The site on this DUF86 domain-containing protein from Chloroflexota posed a mixed chemical problem. Its largely helical surface set exposed hydrophobic side chains among arginines and lysines, so a minibinder had to cover greasy patches while accommodating the positive charge around them.

Target sequence: MLRLNKDLVCQKLIELAQYLDELEPLSAVSFEEYRADYVQRHAIEKLIELIVETASDINRHILETSGAAPPTTYFSTFDEIGAADILPKALTMRLASTTGLRNRLVHGYEKVEHQIVHRSLKPLIRDYRQYLVKLNDYVQSVKAG

Starting binder: MDVEERIKSLSKDELYFLLAFQGYRYVDYFDKIDLSGFSKKEIEEIIDNVKYDISEMDEDDEDLEDAKEFLEGLKEAYKERFQ

Structure prediction before any mutation:
Amino acid sequence: MLRLNKDLVCQKLIELAQYLDELEPLSAVSFEEYRADYVQRHAIEKLIELIVETASDINRHILETSGAAPPTTYFSTFDEIGAADILPKALTMRLASTTGLRNRLVHGYEKVEHQIVHRSLKPLIRDYRQYLVKLNDYVQSVKAG
Amino acid sequence: MDVEERIKSLSKDELYFLLAFQGYRYVDYFDKIDLSGFSKKEIEEIIDNVKYDISEMDEDDEDLEDAKEFLEGLKEAYKERFQ
């Protein structure tokens, strides 16, 4: 079945919103507080992973309903959503960069530069909240078609 | 918007993040990227992340040559400004 499953997408958008709501207060701490608290850093890292993966899953589902070959990487799901004009290309360029951050956090044994992660939190939250709004608008528009 | 316009529309924090984690994907646009707003420490951090990415790439990784080219561009910009 290659139809858009709106209920599935809406459920995933709710999950993504919950992850962003959890991440936002953690992003408000100073870098000094962020550096000092490794439990908080692990929570942030897990939330970033969940956010990127959940959005990538939504992207993959949408792309599959268009008959395209499934994307093989998280990066390519965002790139292809932008190429299909489902989301603005400037937004998907910024979102695609978060897949590199996620890959570093998941695969690295060596130190992640804590300053880079902390500095990225506010733009990441802003961009994924834009994703929620625009993706919901897209899903609603499919009925109108 | 074309790629150059999208890169130019990024704030300094957005550009920092892109360069640190995906900059080599835009190596063909390197001379269009304005690095003048970054401190010495910020450029060093970007360079260190790119070095790490290269160290994790297999010899036949299709991005390896672009990543090396991007790193050399960063090193040249660093040398020109800070050495």

Structures and outcomes alike were computed, so every verdict on binding is a prediction from a modelled interface. Each mutant was built on, and compared with, the best design so far, called the reference. All substitutions were in the binder.

### Mutant 1

Upon p.Leu18Phe, the complex with the target was predicted to form far more readily. Leu18, in the binder's second helix, had rested against target Met93, and phenylalanine kept that partner. Binder Phe21 also reached target Ser97, while binder Gln22 gained hydrogen bonds to Ser97 and the Met93 backbone. An aromatic face suits methionine's polarizable sulfur, and the ring probably helped seat its neighbours too. This mutant became the reference.

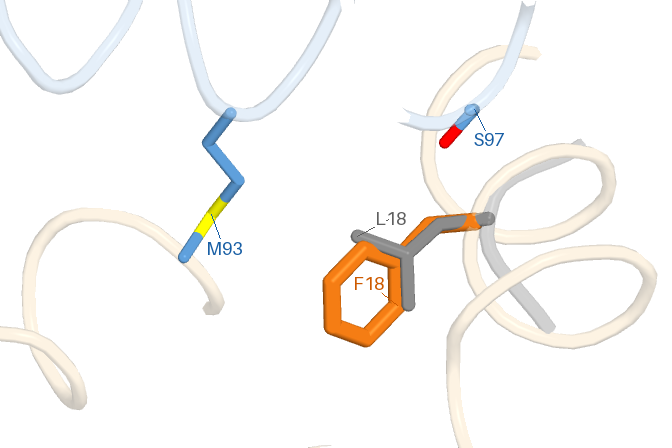
The p.Leu18Phe site with target Met93 and Ser97, showing the old side chain in gray, the new in orange and target residues in blue. Only one of the repeated predictions is pictured each time, with dashes for its possible hydrogen bonds; the description keeps to bonds found in a majority of the models.

### Mutant 2

In the p.Tyr16Gln + p.Arg25Leu variant, predicted recognition of the target was far poorer. Tyr16, in helix 2, had covered target Ile116 and Arg119, and Arg25, in the following loop, had lain against target Phe75. The mutant could not be placed reliably on the target, leaving no new contacts to interpret and neither substitution singled out. Both were dropped.

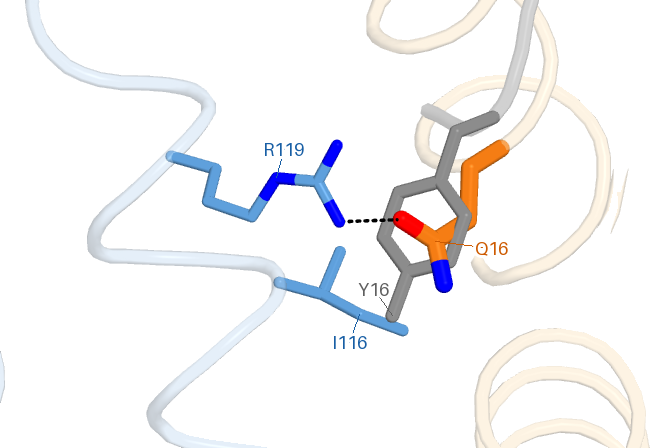
The p.Tyr16Gln site with target Ile116 and Arg119.

### Mutant 3

The pair p.Glu14Asp + p.Asn49Ser was expected to raise affinity for the target. In helix 2, Asp14 kept glutamate's contact with target Arg94 and formed a salt bridge to target Arg126 that the reference lacked, although it too sat near the target's acidic Asp127. In helix 3, Ser49 preserved asparagine's hydrogen bond to target Arg104.

Binder Phe17 meanwhile shifted from target Ser97 and Thr98 toward Arg119 and Pro123, and binder Phe21 reached Arg104. The shorter acid may have fitted better between the arginines, but the credit could not be divided. Both were carried forward.

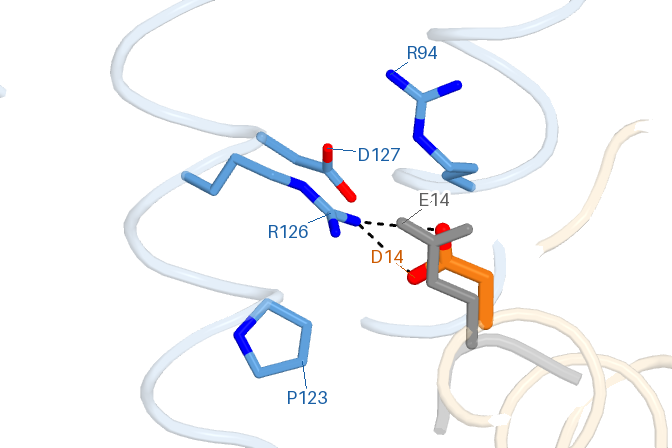
The p.Glu14Asp site with target Arg94, Pro123, Arg126 and Asp127.

### Mutant 4

In this model, p.Arg6Ile + p.Phe17Leu appeared to leave the binder better at binding the target. Ile6, in helix 1, touched the same target residues as arginine had: Lys89, Ala90 and Met93. Leu17, in helix 2, kept target Ser120 and Pro123 but gave up Arg119, and binder Ile7 eased away from Met93.

Contacts alone did not explain the gain. Plausibly, removing a positive charge beside Lys89 helped, or leucine fitted more comfortably than the ring. Both substitutions joined the reference.

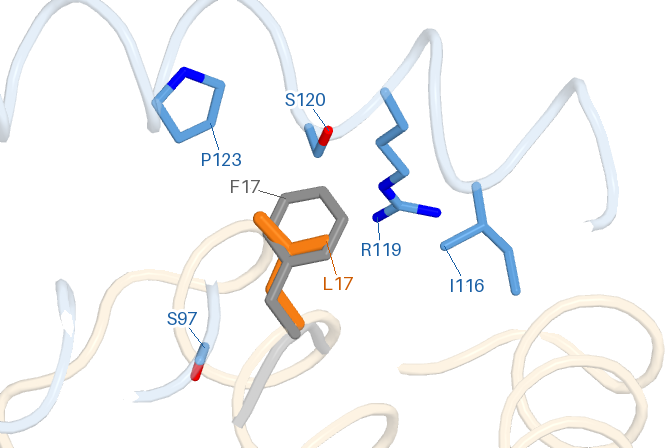
The p.Phe17Leu site with target Ser97, Ile116, Arg119, Ser120 and Pro123.

### Mutant 5

The combination p.Asp13Leu + p.Ala20Asn was predicted to be roughly binding-neutral. In helix 2, Leu13 traded aspartate's salt bridge with target Arg119 for nonpolar contact with Arg119 and Pro123. Ala20 had only grazed target Arg104, whereas Asn20 made a backbone hydrogen bond to it. Either the salt bridge mattered little or the new contacts repaid its loss. The reference stayed.

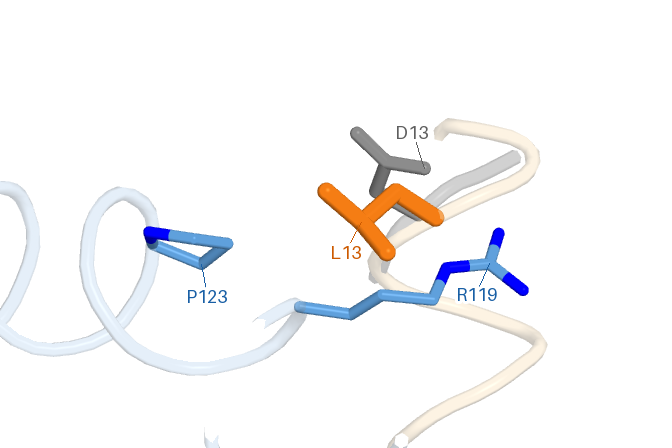
The p.Asp13Leu site with target Arg119 and Pro123.

### Mutant 6

Against the target, p.Tyr26Val + p.Lys41Tyr was a predicted regression from the reference. Tyr26, in the loop after helix 2, had leaned on target Met93, and Lys41, in helix 3, had hydrogen-bonded to target Gln115. Neither replacement held a lasting contact. Valine probably lacked the reach, and tyrosine the flexibility, to replace them. Either loss could have mattered, and both substitutions were discarded.

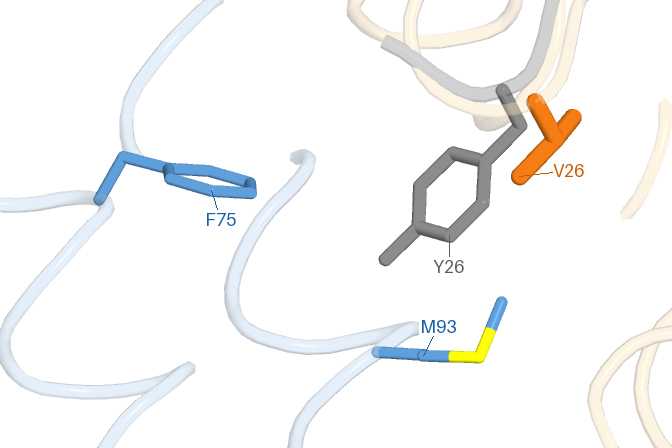
The p.Tyr26Val site with target Phe75 and Met93.

### Mutant 7

Upon p.Ile7Ala + p.Leu17Glu, the modelled complex formed far less readily. Ile7's faint contact with target Met93 vanished with alanine. Glu17 kept target Ser120 but lost Pro123, and binder Tyr26 came off Met93. Despite the site's positive charge, the new acid found no salt bridge. Partly burying it may have been costly, though trimming Ile7 could also have loosened helix 1. Neither was kept.

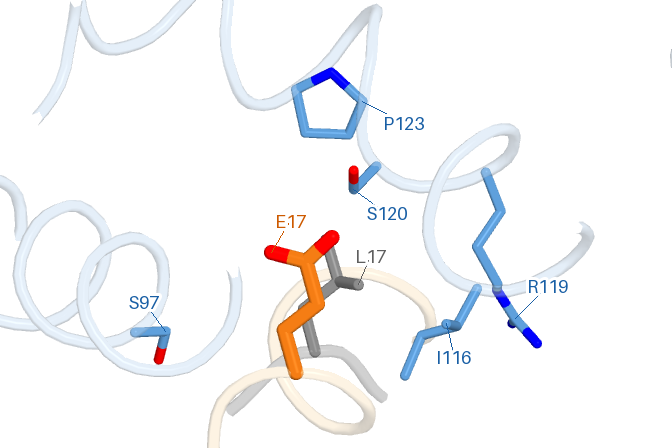
The p.Leu17Glu site with target Ser97, Ile116, Arg119, Ser120 and Pro123.

### Mutant 8

In the p.Leu10Gly + p.Phe18Met variant, computed recognition of the target was poorer. Glycine removed the loop side chain that had lain against target Arg94, and Met18 left target Met93, merely brushing Ser97. Binder Gln22 picked up target Gly100 but lost both hydrogen bonds, and binder Phe21 lost Ser97. The contacts that had arrived with Phe18 thus left with it, supporting an organizing role for the ring, although glycine may have shared the cost. The reference stood.

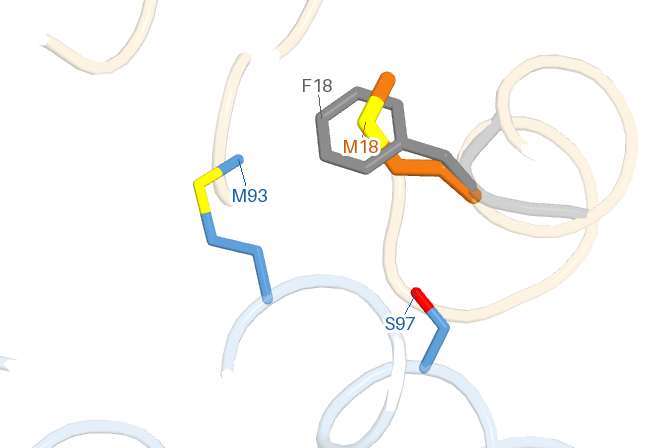
The p.Phe18Met site with target Met93 and Ser97.

### Mutant 9

On its own, p.Ser49Gln was expected to leave affinity essentially intact. Glutamine hydrogen-bonded to target Arg104, as serine and asparagine had, suggesting that this flexible partner could meet polar side chains of different lengths. Binder Phe21 lost its contact with Arg104, and binder Asp53 its salt bridge to it, without evident cost. Ser49 was retained.

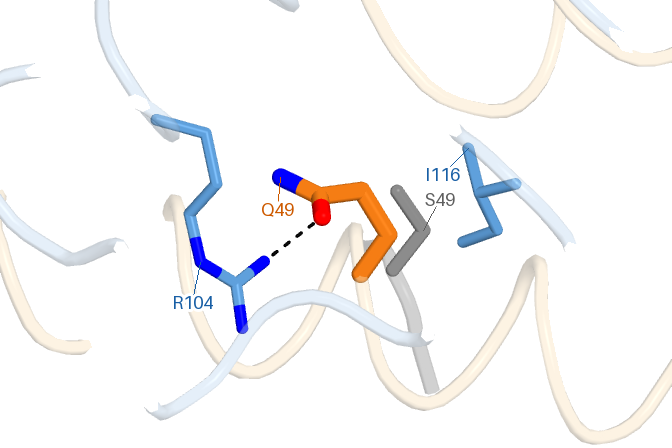
The p.Ser49Gln site with target Arg104 and Ile116.

### Mutant 10

In this model, p.Lys12Glu left the binder no better or worse at binding. In helix 2, lysine and glutamate alike only skimmed target Arg119. An acid near an arginine looked attractive, but no salt bridge formed, probably because the position was too peripheral. Lys12 stayed.

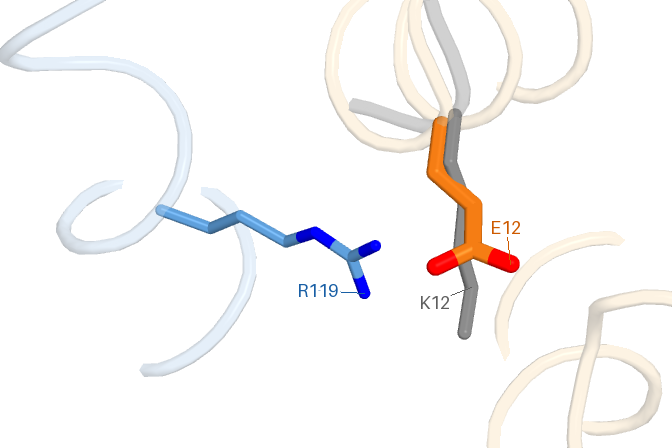
The p.Lys12Glu site with target Arg119.

### Mutant 11

The pair p.Asp14Ser + p.Phe18Trp was a predicted loss for binding. Ser14 gave up the salt bridge to target Arg126 and only grazed Arg94 and Pro123; relief from the nearby target Asp127 did not rescue the mutant. Trp18 still contacted target Met93, but its larger ring found no further partner. The missing charge pair was the more visible explanation, although tryptophan might also have fitted poorly. Both were dropped.

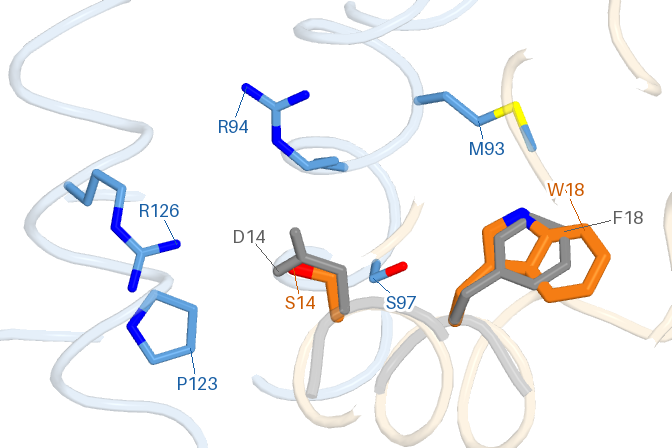
The p.Asp14Ser + p.Phe18Trp sites with target Met93, Arg94, Ser97, Pro123 and Arg126.

### Mutant 12

With p.Tyr16Leu, modelled binding showed no real change from the reference. Leucine stayed against target Arg119 but no longer reached Ile116, so neither the ring nor that second contact seemed essential. The large loss with p.Tyr16Gln + p.Arg25Leu therefore more likely reflected glutamine's polarity or the change at binder position 25. Tyr16 remained.

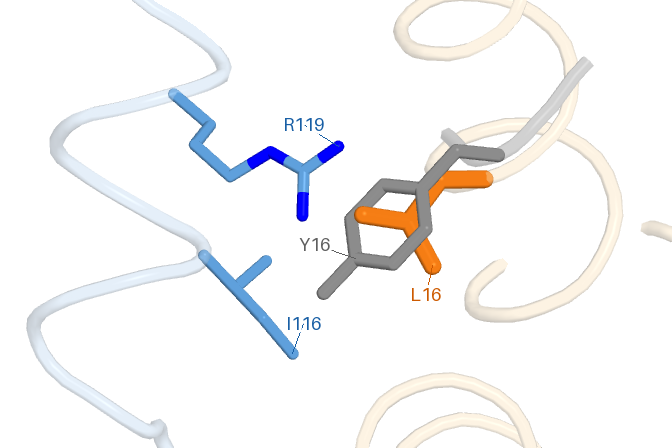
The p.Tyr16Leu site with target Ile116 and Arg119.

### Mutant 13

Upon p.Tyr16Arg + p.Tyr52Phe, the complex was predicted to form less readily. Arg16 lost target Ile116 and brought a positive charge up against target Arg119, whose salt bridge with binder Asp13 disappeared. In helix 3, Phe52 kept target Arg104 but exchanged Lys111 for Glu110. Since leucine had shed Ile116 harmlessly, repulsion seemed the likelier problem at position 16, though removing Tyr52's hydroxyl may also have counted. The reference was unchanged.

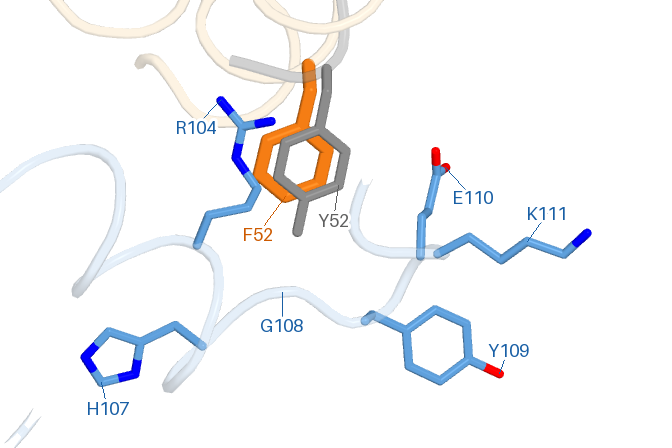
The p.Tyr52Phe site with target Arg104, His107, Glu110 and Lys111.

### Mutant 14

In the p.Asp14Glu + p.Arg25Gln variant, predicted recognition was poorer. Glu14 bridged to both target Arg94 and Arg126, still near Asp127, but binder Leu17 lost target Pro123. Gln25 kept arginine's contact with target Phe75. The extra salt bridge thus brought no net benefit. The longer acid may have disturbed nearby packing, or glutamine may have forfeited the attraction between a cation and an aromatic ring. Neither was adopted.

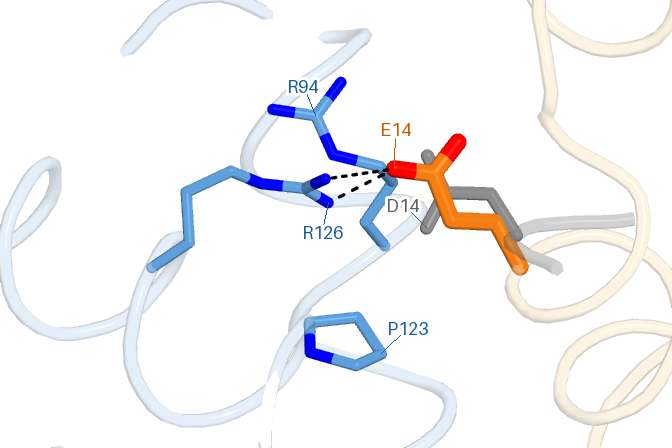
The p.Asp14Glu site with target Arg94, Pro123 and Arg126.

### Mutant 15

Together, p.Ile6Trp + p.Ile7Tyr were expected to lower affinity sharply. Trp6 kept target Ala90 and Met93 but lost Lys89, and Tyr7 lacked even isoleucine's slight contact with Met93. Binder Met1 reached Ala90, but binder Asp14 came away from target Arg94 and Phe18 from Met93. Adjacent bulky rings in helix 1 may have propped helix 2 off the surface. Both were discarded.

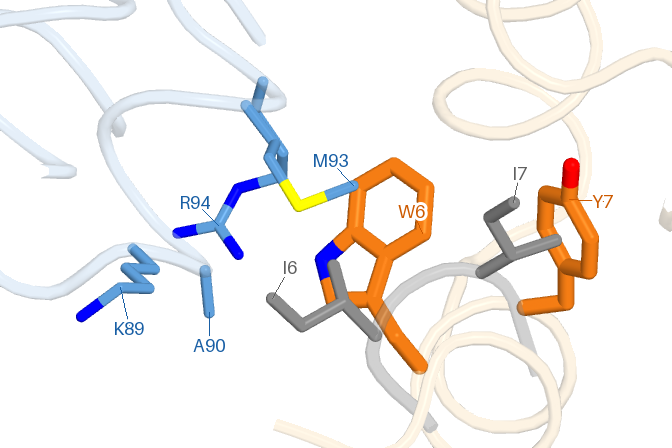
The p.Ile6Trp + p.Ile7Tyr sites with target Lys89, Ala90, Met93 and Arg94.

### Mutant 16

In this model, p.Asp13Trp + p.Phe21Ile left the binder much worse at binding. Trp13 lay against target Arg119 in place of the salt bridge. Ile21 kept target Ser97, Gly100 and Arg104 but fell short of Leu101 and Ile116. Binder Leu17 slid from Pro123 to Ser97, and new links from the binder's Ala20 backbone to Arg104 and its Glu45 to Arg119 did not compensate.

Because an earlier mutant had tolerated losing Asp13, the missing Phe21 ring was the stronger suspect, though tryptophan's bulk could not be excluded. Neither substitution was kept.

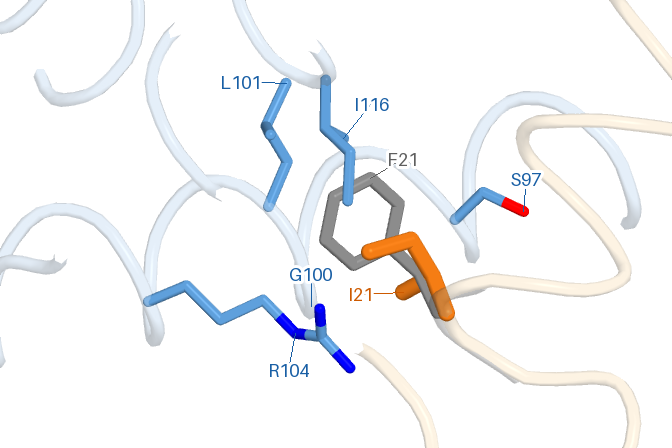
The p.Phe21Ile site with target Ser97, Gly100, Leu101, Arg104 and Ile116.

### The resulting design

The best design was mutant 4, carrying p.Arg6Ile + p.Glu14Asp + p.Phe17Leu + p.Leu18Phe + p.Asn49Ser. Its interface was modelled with confidence, and it was predicted to bind far better than the starting binder.

Final binder: MDVEEIIKSLSKDDLYLFLAFQGYRYVDYFDKIDLSGFSKKEIEEIIDSVKYDISEMDEDDEDLEDAKEFLEGLKEAYKERFQ

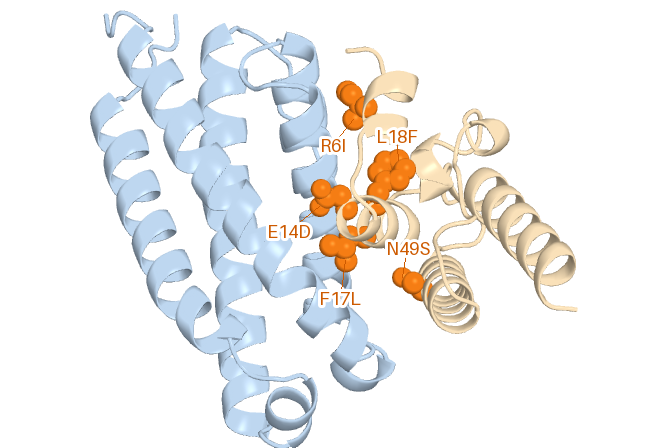
The whole final complex, with the target pale blue, the binder pale orange and side chains differing from the start as orange spheres.

### What the target wanted

The predictions favored a hydrophobic centre on binder helix 2: Phe18 against target Met93, Phe21 reaching target Leu101 and Ile116, and Leu17 beside target Pro123. Only Phe18's benefit was isolated; the other preferences were inferred from paired substitutions. Binder Ile6 and Tyr26 added cover for Met93, Leu10 met target Arg94, Arg25 met target Phe75, and Gln22 supplied hydrogen bonds beside Phe18.

Around that centre, the models favored a short acid at binder position 14 facing target Arg126, and accepted serine or glutamine at 49 facing target Arg104. Binder position 12 took either charge, and 16 took tyrosine or leucine.

They argued against an acid at binder position 17, a positive charge at 16, paired large aromatics at 6 and 7, and giving up the rings at 18, 21 or 26. On this positively charged site, preserving the nonpolar fit appeared to matter more than adding salt bridges.